Biochemist: The target is a DUF2344 domain-containing protein: MFAIVRYKKYGLIRFLSAIETSNAIERNLRRSGLPLIMTEGFHQKVKVSYLDPVPTGVINLALYVRIAFKNKVEALNKLKRTSLCGLYPVKLWWTEMNMNRLVTSYEFRLIIPKSSVDISRYDEEKPLEVPEKRKYGLVKDFFHQVSFDFKGDFAVIKYLQPKDKMVHAKYLYESILNRRDGFLLIECTEAFCNERPLSEILEESSWDTEC

The starting nanobody, numbered sequentially along its chain, is: DVQLVESGGGLVQAGGSLRLSCAASGFTFSNYTMYWGRQAPGKGREWVSGISPNSGITAYASSVKGRFTISRDNAKNTLYLQMNNLKPEDTALYYCVKEDSIDDEEFDHPIPIFYWGQGTQVTVSS

In silico complex, binder last:
């Protein structure tokens, strides 16, 4: 049987590569003492699967992991006790769902000092070219539902990216930066199945949930 | 109150080495994750390396991994960056960076915020 666990990856840990992150999660799983199903072969590994990786440095609040278990147990608290600082399991759903077959896009949030941006420069019709990845189009083809908000001293920019159109956030923010002296923050906040959050679908379709 | 003072920058030929230092004051240095950032001419600021409070976790940007080593001395409240095999593209103003966080009701989680030093210039000639 399967469970899907939502981790958050933040702090210094956000700079680990996708491979380093998966190794850290496998270590969390092995140290937990949970009834895990292992892969076959000489070098048995925990049977897990992931959604698409985000670039290093991006805070991932929506790091979903699908884990094979021998049987249902109370799992989330054990995972929390053995978790690394900055790689923390927040919620678990018992479900047979294969999230990789359902997810179509990811939601992102940029957090930038107000003084560093001029949102009047945003042009969704601007050409966007990433020749090394053979991606061409307009900003609006890669960054969907772009919205701008302000919270305290920060500009908050939200958008969706289709999984087959993911490009670095710089192709959005470089045109609106007034100053190149600010440290900006990029967060992946959710995965989407068409227009619905994956977390919402998991709540409706799972037979048990742990918080 | 937070003060971060970088030193050790300079002019060096490609392939050379430099060691940067950051003297920290105004906070309990040993409690905080620390970073090095840099800003090349005409570019935005970028992350270079980070180190956990007890040095148990270090991380590096792919462009510097294997060449740069971050370290800290908590007894001296000092952060270090050893830079080896320097390249012209490493030319930048290098900043010592402290991570903190704010708890804002408009966000559903604490937001990390960063305190930056004044920077130290590193220039690598070809």
């Amino acid at each position: 049987m399967f469970a899907i666990v939502r981790y958050k990856k933040y702090g210094l840990i956000r700079f680990l590569s996708a491979i380093e992150t998966s190794n850290a999660i496998e270590r969390n799983l092995r140290r937990s003492g949970l009834p895990l199903i292992m892969t076959e072969g000489f070098h048995q590994k925990v049977k897990v699967s992931y959604l698409d990786p985000v670039p290093t440095g991006v805070i991932n609040l929506a790091l979903y992991v699908r884990i094979a278990f021998k049987n249902k147990v109370e799992a989330l608290n054990k995972l929390k006790r053995t978790s690394l600082c900055g790689l923390y399991p927040v919620k678990l759903w018992w479900t047979e769902m294969n999230m990789n077959r359902l997810v179509t896009s990811y939601e992102f949030r940029l957090i930038i000092p107000k003084s560093s941006v001029d949102i009047s420069r945003y042009d969704e019709e601007k050409p966007l070219e990433v020749p090394e990845k053979r991606k061409y189009g307009l900003v609006k083809d890669f960054f969907h539902q772009v919205s701008f908000d302000f919270k305290g001293d920060f500009a908050v920019i939200k958008y969706l990216q289709p999984k087959d159109k993911m490009v670095h956030a710089k192709y959005l923010y470089e045109s609106i930066l007034n100053r190149r002296d600010g440290f900006l923050l990029i967060e992946c906040t959710e995965a989407f199945c068409n227009e619905r959050p994956l977390s919402e679908i998991l709540e409706e379709s799972s037979w048990d949930t742990e918080c | 109150d937070v003060q971060l003072v970088e030193s050790g920058g300079g002019l060096v030929q490609a392939g050379g080495s430099l060691r940067l230092s950051c003297a920290a004051s105004g906070f309990t240095f040993s409690n905080y994750t620390m970073y090095w950032g840099r800003q090349a001419p005409g570019k935005g600021r970028e992350w270079v390396s980070g180190i956990s409070p007890n040095s148990g976790i270090t991380a590096y940007a792919s462009s510097v991994k294997g060449r740069f080593t971050i370290s800290r001395d908590n007894a001296k409240n000092t952060l270090y960056l050893q830079m080896n095999n320097l390249k012209p593209e490493d030319t930048a103003l290098y900043y010592c960076v402290k991570e903190d966080s704010i708890d804002d009701e408009e966000f559903d989680h604490p937001i990390p915020i960063f305190y930056w030093g004044q920077g130290t210039q590193v220039t690598v000639s070809s």

Structural biologist: Every structure and binding effect we discuss is computed, not measured.

Biochemist: Is E99Q worth making? E99, in the binder's CDR3, forms a salt bridge with target R14.

Structural biologist: Probably not; binding is predicted to fall sharply. Q99 only grazes R14, and CDR3 loses polar links to target K151 and R109. Glutamine keeps the size but removes the charge, so the charge pairing likely matters.

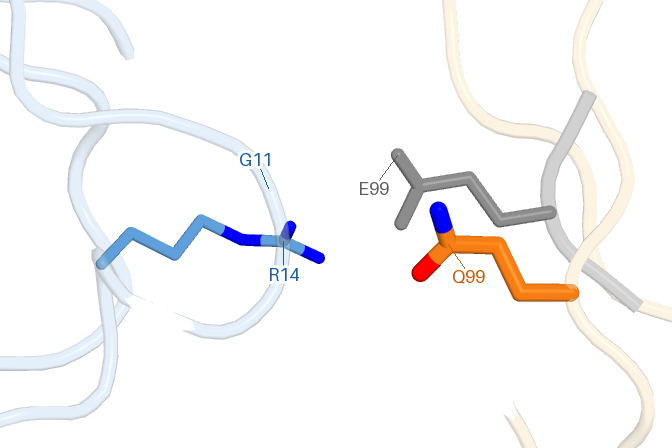
E99Q beside target G11 and R14, with the old side chain gray, the new one orange and target residues blue. Dashes in these pictures mark polar contacts in a single prediction; the discussion ignores those that don't recur across predictions.

Biochemist: Does E99D with P112A hold the target more tightly? Besides that salt bridge, this involves a CDR3 proline resting against target I59 and L185.

Structural biologist: Seemingly not; the predicted grip loosens greatly. No reliable binding pose emerges. A shorter acid might not reach R14, and alanine might relax the loop, but their effects cannot be separated.

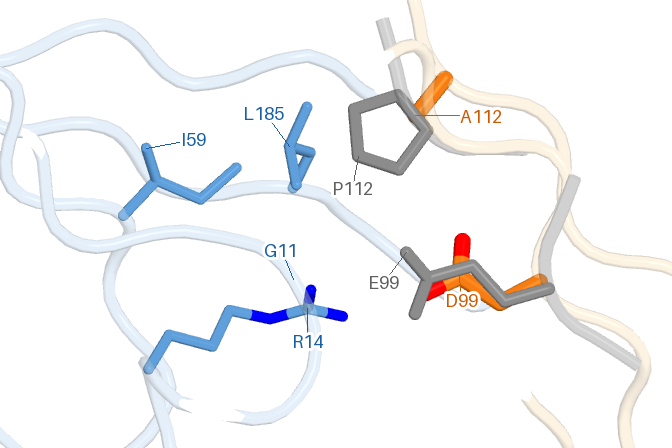
E99D and P112A with target G11, R14, I59 and L185.

Biochemist: S52 in CDR2 grazes target L12, while D100 in CDR3 has no stable target contact. True or false: S52T with D100S would impair recognition?

Structural biologist: True, as modelled. T52 still grazes L12 and S100 stays out of contact, but CDR3 loses interactions with target K151, V156 and R109. The effect may be indirect, through loop shape.

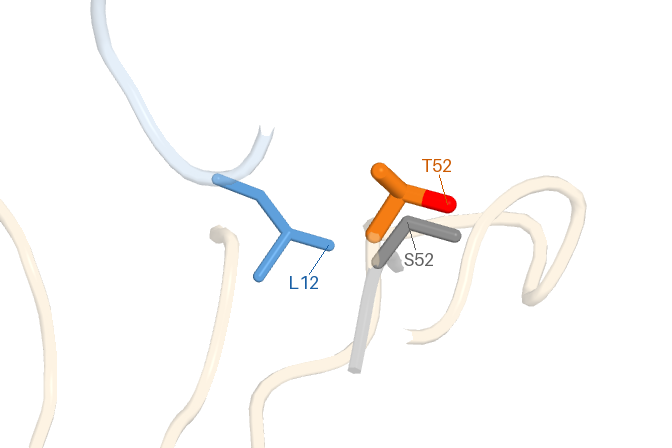
S52T beside target L12.

Biochemist: T33 in CDR1 sits against target L12. How does T33I change affinity?

Structural biologist: Predicted affinity stays about the same, so the parent keeps threonine. I33 also meets L12, and some CDR3 contacts rearrange. Extra hydrophobicity here apparently adds little.

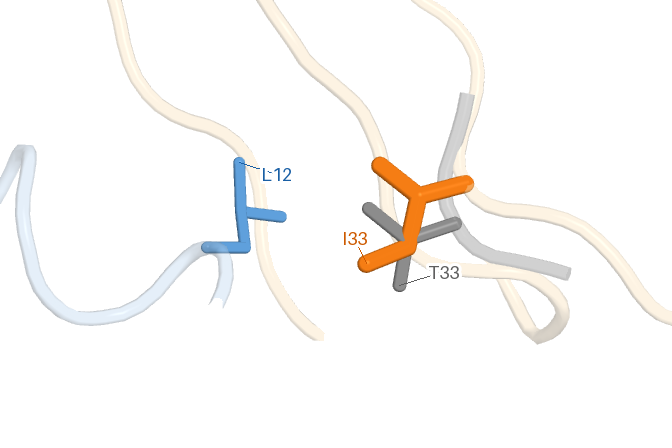
T33I beside target L12.

Biochemist: F114 in CDR3 lies against target F183. Would F114I be worthwhile?

Structural biologist: Not for binding; no real change is expected, and it isn't kept. I114 still contacts F183, suggesting that a nonaromatic hydrophobic side chain can serve here.

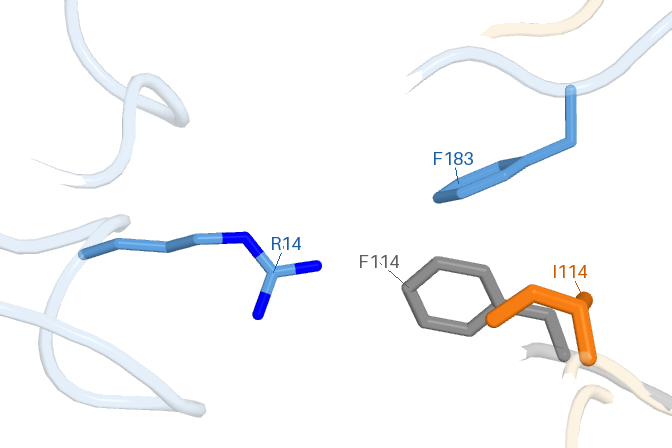
F114I with target R14 and F183.

Biochemist: Does P112Q, replacing the proline against target I59 and L185, give a firmer hold?

Structural biologist: Seemingly not; the modelled hold weakens. Q112 only brushes those residues and target Y10, G11 and R14, while binder E99 loses its salt bridge. A flexible polar side chain probably suits this hydrophobic spot less than a compact ring.

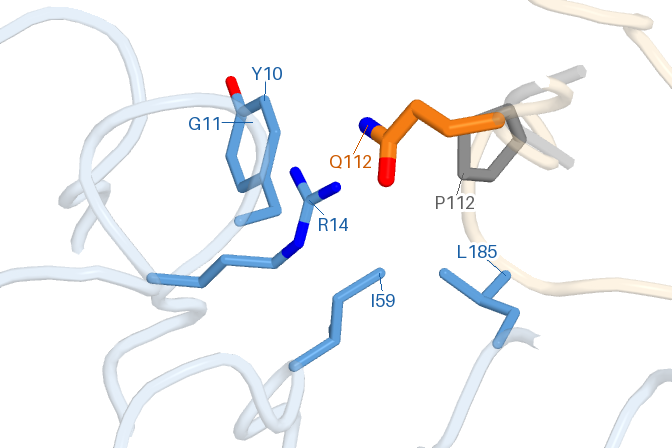
P112Q with target Y10, G11, R14, I59 and L185.

Biochemist: G50 in CDR2 lightly contacts target L12. Is it true or false that G50D would impair recognition?

Structural biologist: True, and the predicted loss is large. The variant has no dependable placement on the target. There may be no room for a side chain, particularly one carrying charge toward a leucine.

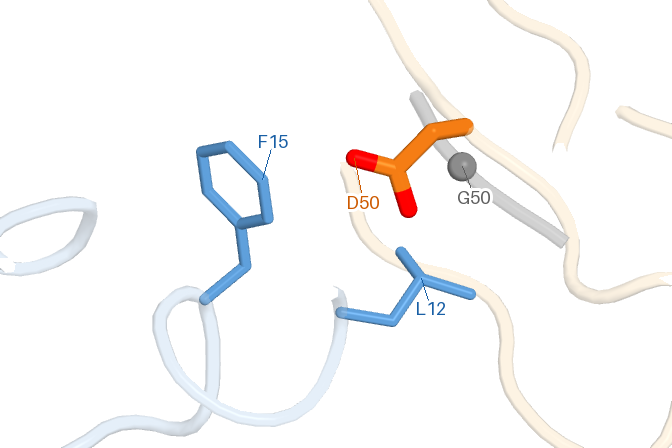
G50D with target L12 and F15.

Biochemist: Y35 in CDR1 meets target F15, and binder S52 skims L12. What does Y35W with S52T do to affinity?

Structural biologist: It is predicted to lower it. W35 reaches both L12 and F15, and T52 still skims L12, but binder E99 loses its bridge to R14. The larger ring may disturb that pairing, though S52T could also contribute.

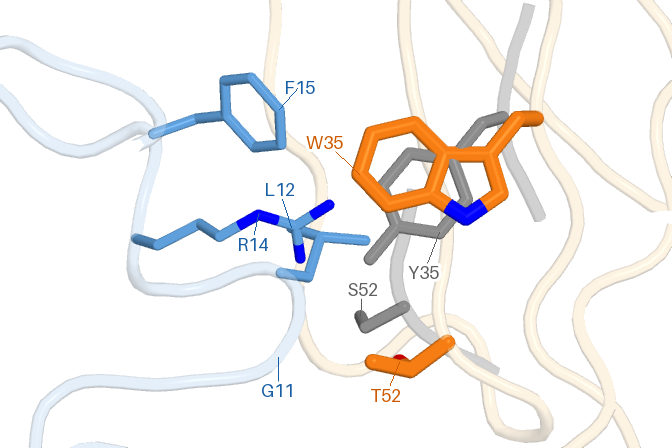
Y35W and S52T with target G11, L12, R14 and F15.

Biochemist: Back at the binder glycine beside target L12, is G50Y worth it?

Structural biologist: Probably not; a steep fall in binding is predicted, with no trustworthy pose. Since an aromatic residue fares like an acid, crowding or a need for glycine's backbone flexibility seems likelier than charge alone.

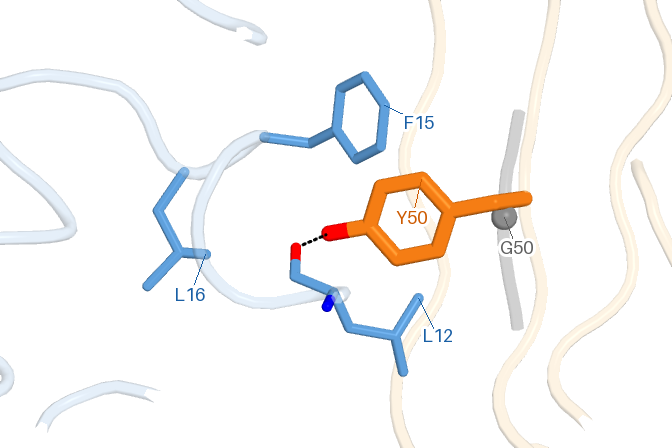
G50Y with target L12, F15 and L16.

Biochemist: E106 in CDR3 leans on target K151 and hydrogen-bonds to it through its own backbone, while binder F114 meets F183. Does E106D with F114W grip more tightly?

Structural biologist: Seemingly yes; predicted binding improves, and this variant becomes the parent. D106 stays against K151 and hydrogen-bonds to the backbone of target G152, although binder D108 loses its bridge to R109. W114 contacts F183, perhaps covering it better with its broader ring. Neither substitution can be credited alone.

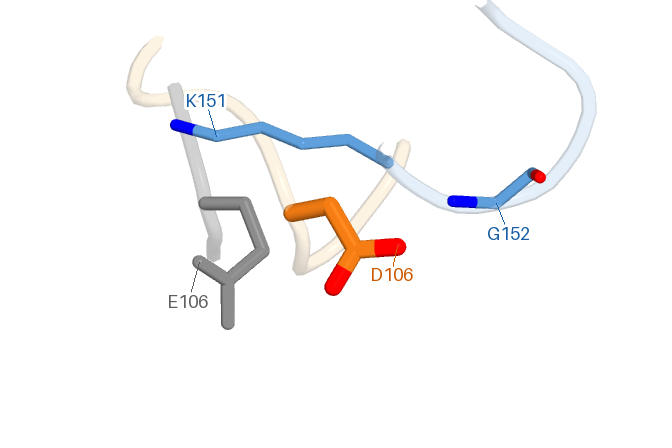
E106D with target K151 and G152.

Biochemist: Binder G50 and D104 make only glancing contact with target L12 and F154, respectively. True or false: G50E with D104N would impair recognition?

Structural biologist: True; computed recognition is far poorer, and no convincing pose appears. That fits the other substitutions for glycine, although a contribution from D104N in CDR3 cannot be excluded.

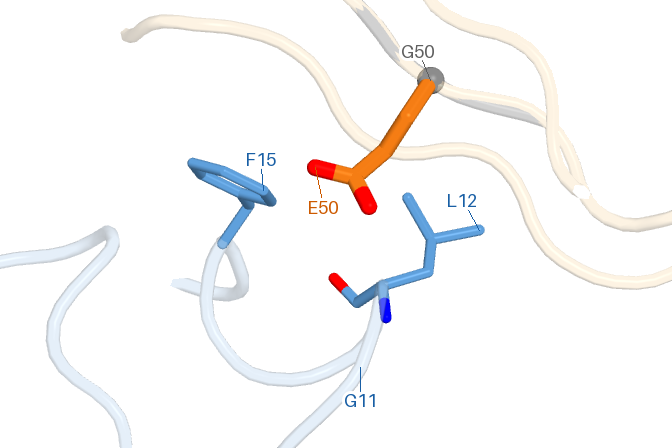
G50E, with the variant laid onto the parent's pose, near target G11, L12 and F15.

Biochemist: F107 in CDR3 nestles against target I111, K151 and V156, and binder W114 against F183. How does F107I with W114Y affect affinity?

Structural biologist: Expected affinity drops. I107 contacts target R109 instead of those three partners. Y114 keeps F183 and adds a hydrogen bond to target R14, while binder T33 loses L12. Leaving the hydrophobic patch plausibly costs something, but so might losing tryptophan.

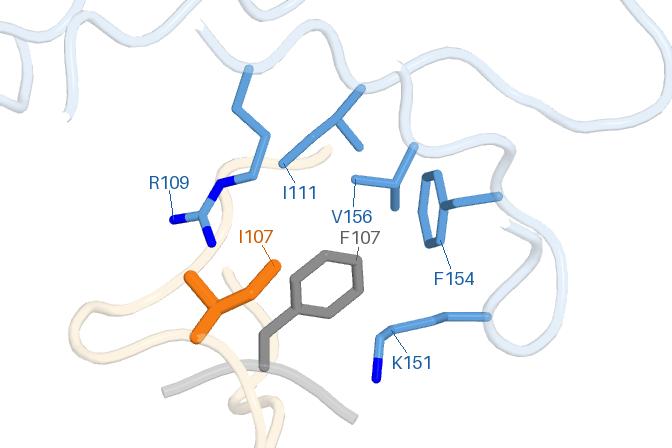
F107I with target R109, I111, K151, F154 and V156.

Biochemist: Binder D106 touches target K151 and bonds to the G152 backbone. Is D106A worth making?

Structural biologist: Probably, yes. A gain in binding is predicted, making this the new parent. A106 keeps the K151 contact without the hydrogen bond, so the contacts don't explain the gain. Perhaps removing a charge eases repulsion within this acidic loop or lowers the cost of shedding water.

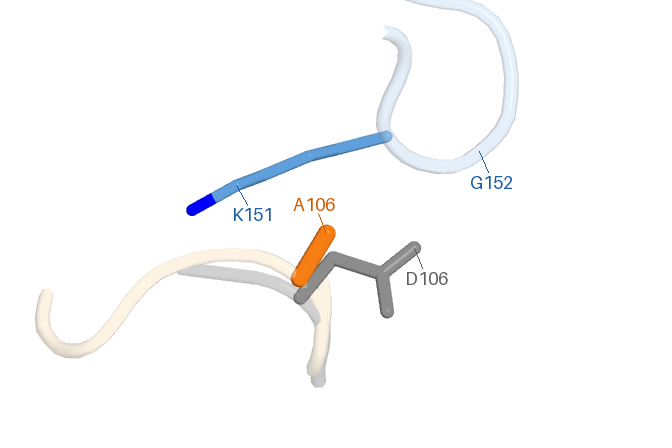
D106A with target K151 and G152.

Biochemist: In this parent, I57 in CDR2 rests on target L12, I13 and L84. Does the I57L variant hold on more tightly?

Structural biologist: Seemingly not; its modelled grip stays similar, and isoleucine remains. L57 keeps L12 and I13 but loses L84, suggesting that this contact contributes little.

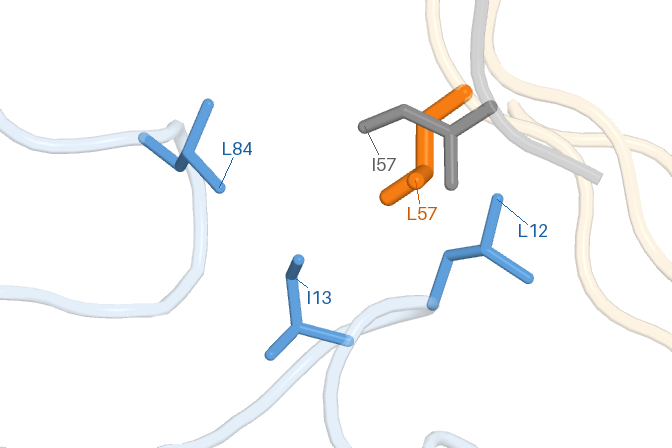
I57L with target L12, I13 and L84.

Biochemist: Binder Y35 now contacts target L12 and F15, and D108 in CDR3 again pairs with target R109. Would Y35Q with D108E impair recognition?

Structural biologist: It is predicted to, yes. E108 keeps the salt bridge and adds a hydrogen bond from its backbone to target K8, but Q35 only brushes target R14, F15 and F183. Lost aromatic packing is a plausible cause, though the substitutions aren't separated.

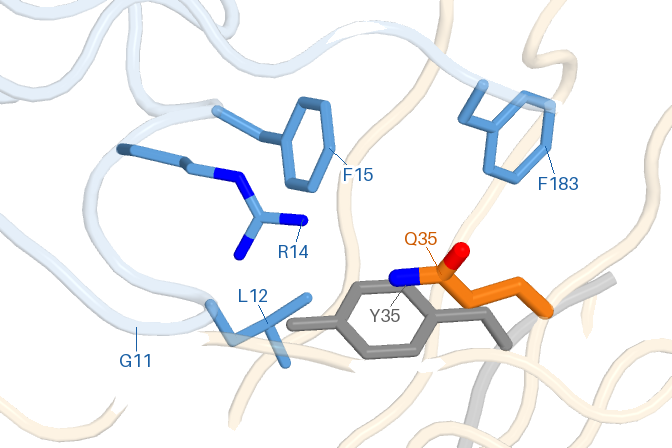
Y35Q with target G11, L12, R14, F15 and F183.

Biochemist: Which design comes out best overall?

Structural biologist: The one carrying E106A and F114W relative to the start. It is predicted to bind better than the starting nanobody, with moderate confidence in its interface: DVQLVESGGGLVQAGGSLRLSCAASGFTFSNYTMYWGRQAPGKGREWVSGISPNSGITAYASSVKGRFTISRDNAKNTLYLQMNNLKPEDTALYYCVKEDSIDDEAFDHPIPIWYWGQGTQVTVSS

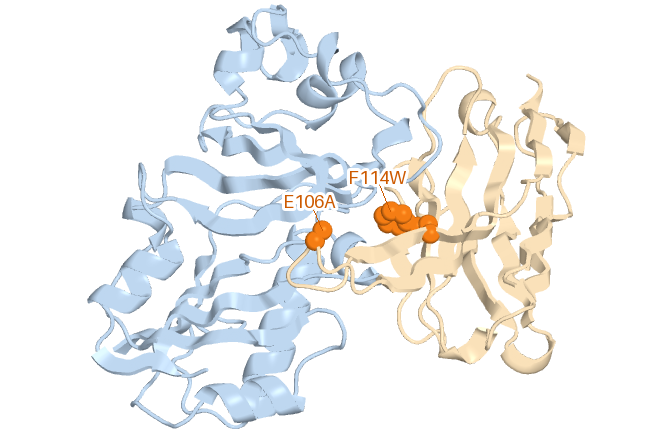
The final complex, with the target pale blue, the binder pale orange and the E106A and F114W side chains as orange spheres.

Biochemist: What does this target want from a binder?

Structural biologist: The predictions favor broad hydrophobic coverage with a few well-placed charges. Binder T33, Y35 and I57 cover the target's L12, I13 and F15 patch. Binder W114 joins framework W47 and W116 around target F183. In CDR3, F107 covers target I111, F154 and V156, while compact P112 fits against I59 and L185.

Among polar contacts, glutamate at binder position 99, facing target R14, has the clearest support. Binder R45, K65 and H109 also engage the target's R180 and D181 backbone, E20 and E187, respectively, though no variant probes them. Binder D108's bridge to R109 seems more dispensable.

The predictions favor keeping glycine at 50, proline at 112 and alanine rather than an acid at 106. Less certainly, because the evidence comes from paired substitutions, they favor tyrosine at 35, phenylalanine at 107 and tryptophan at 114. Positions 33 and 57 tolerate modest aliphatic swaps. The changes to avoid, as modelled, are adding bulk at 50, neutralizing 99 and putting a flexible polar side chain at 112.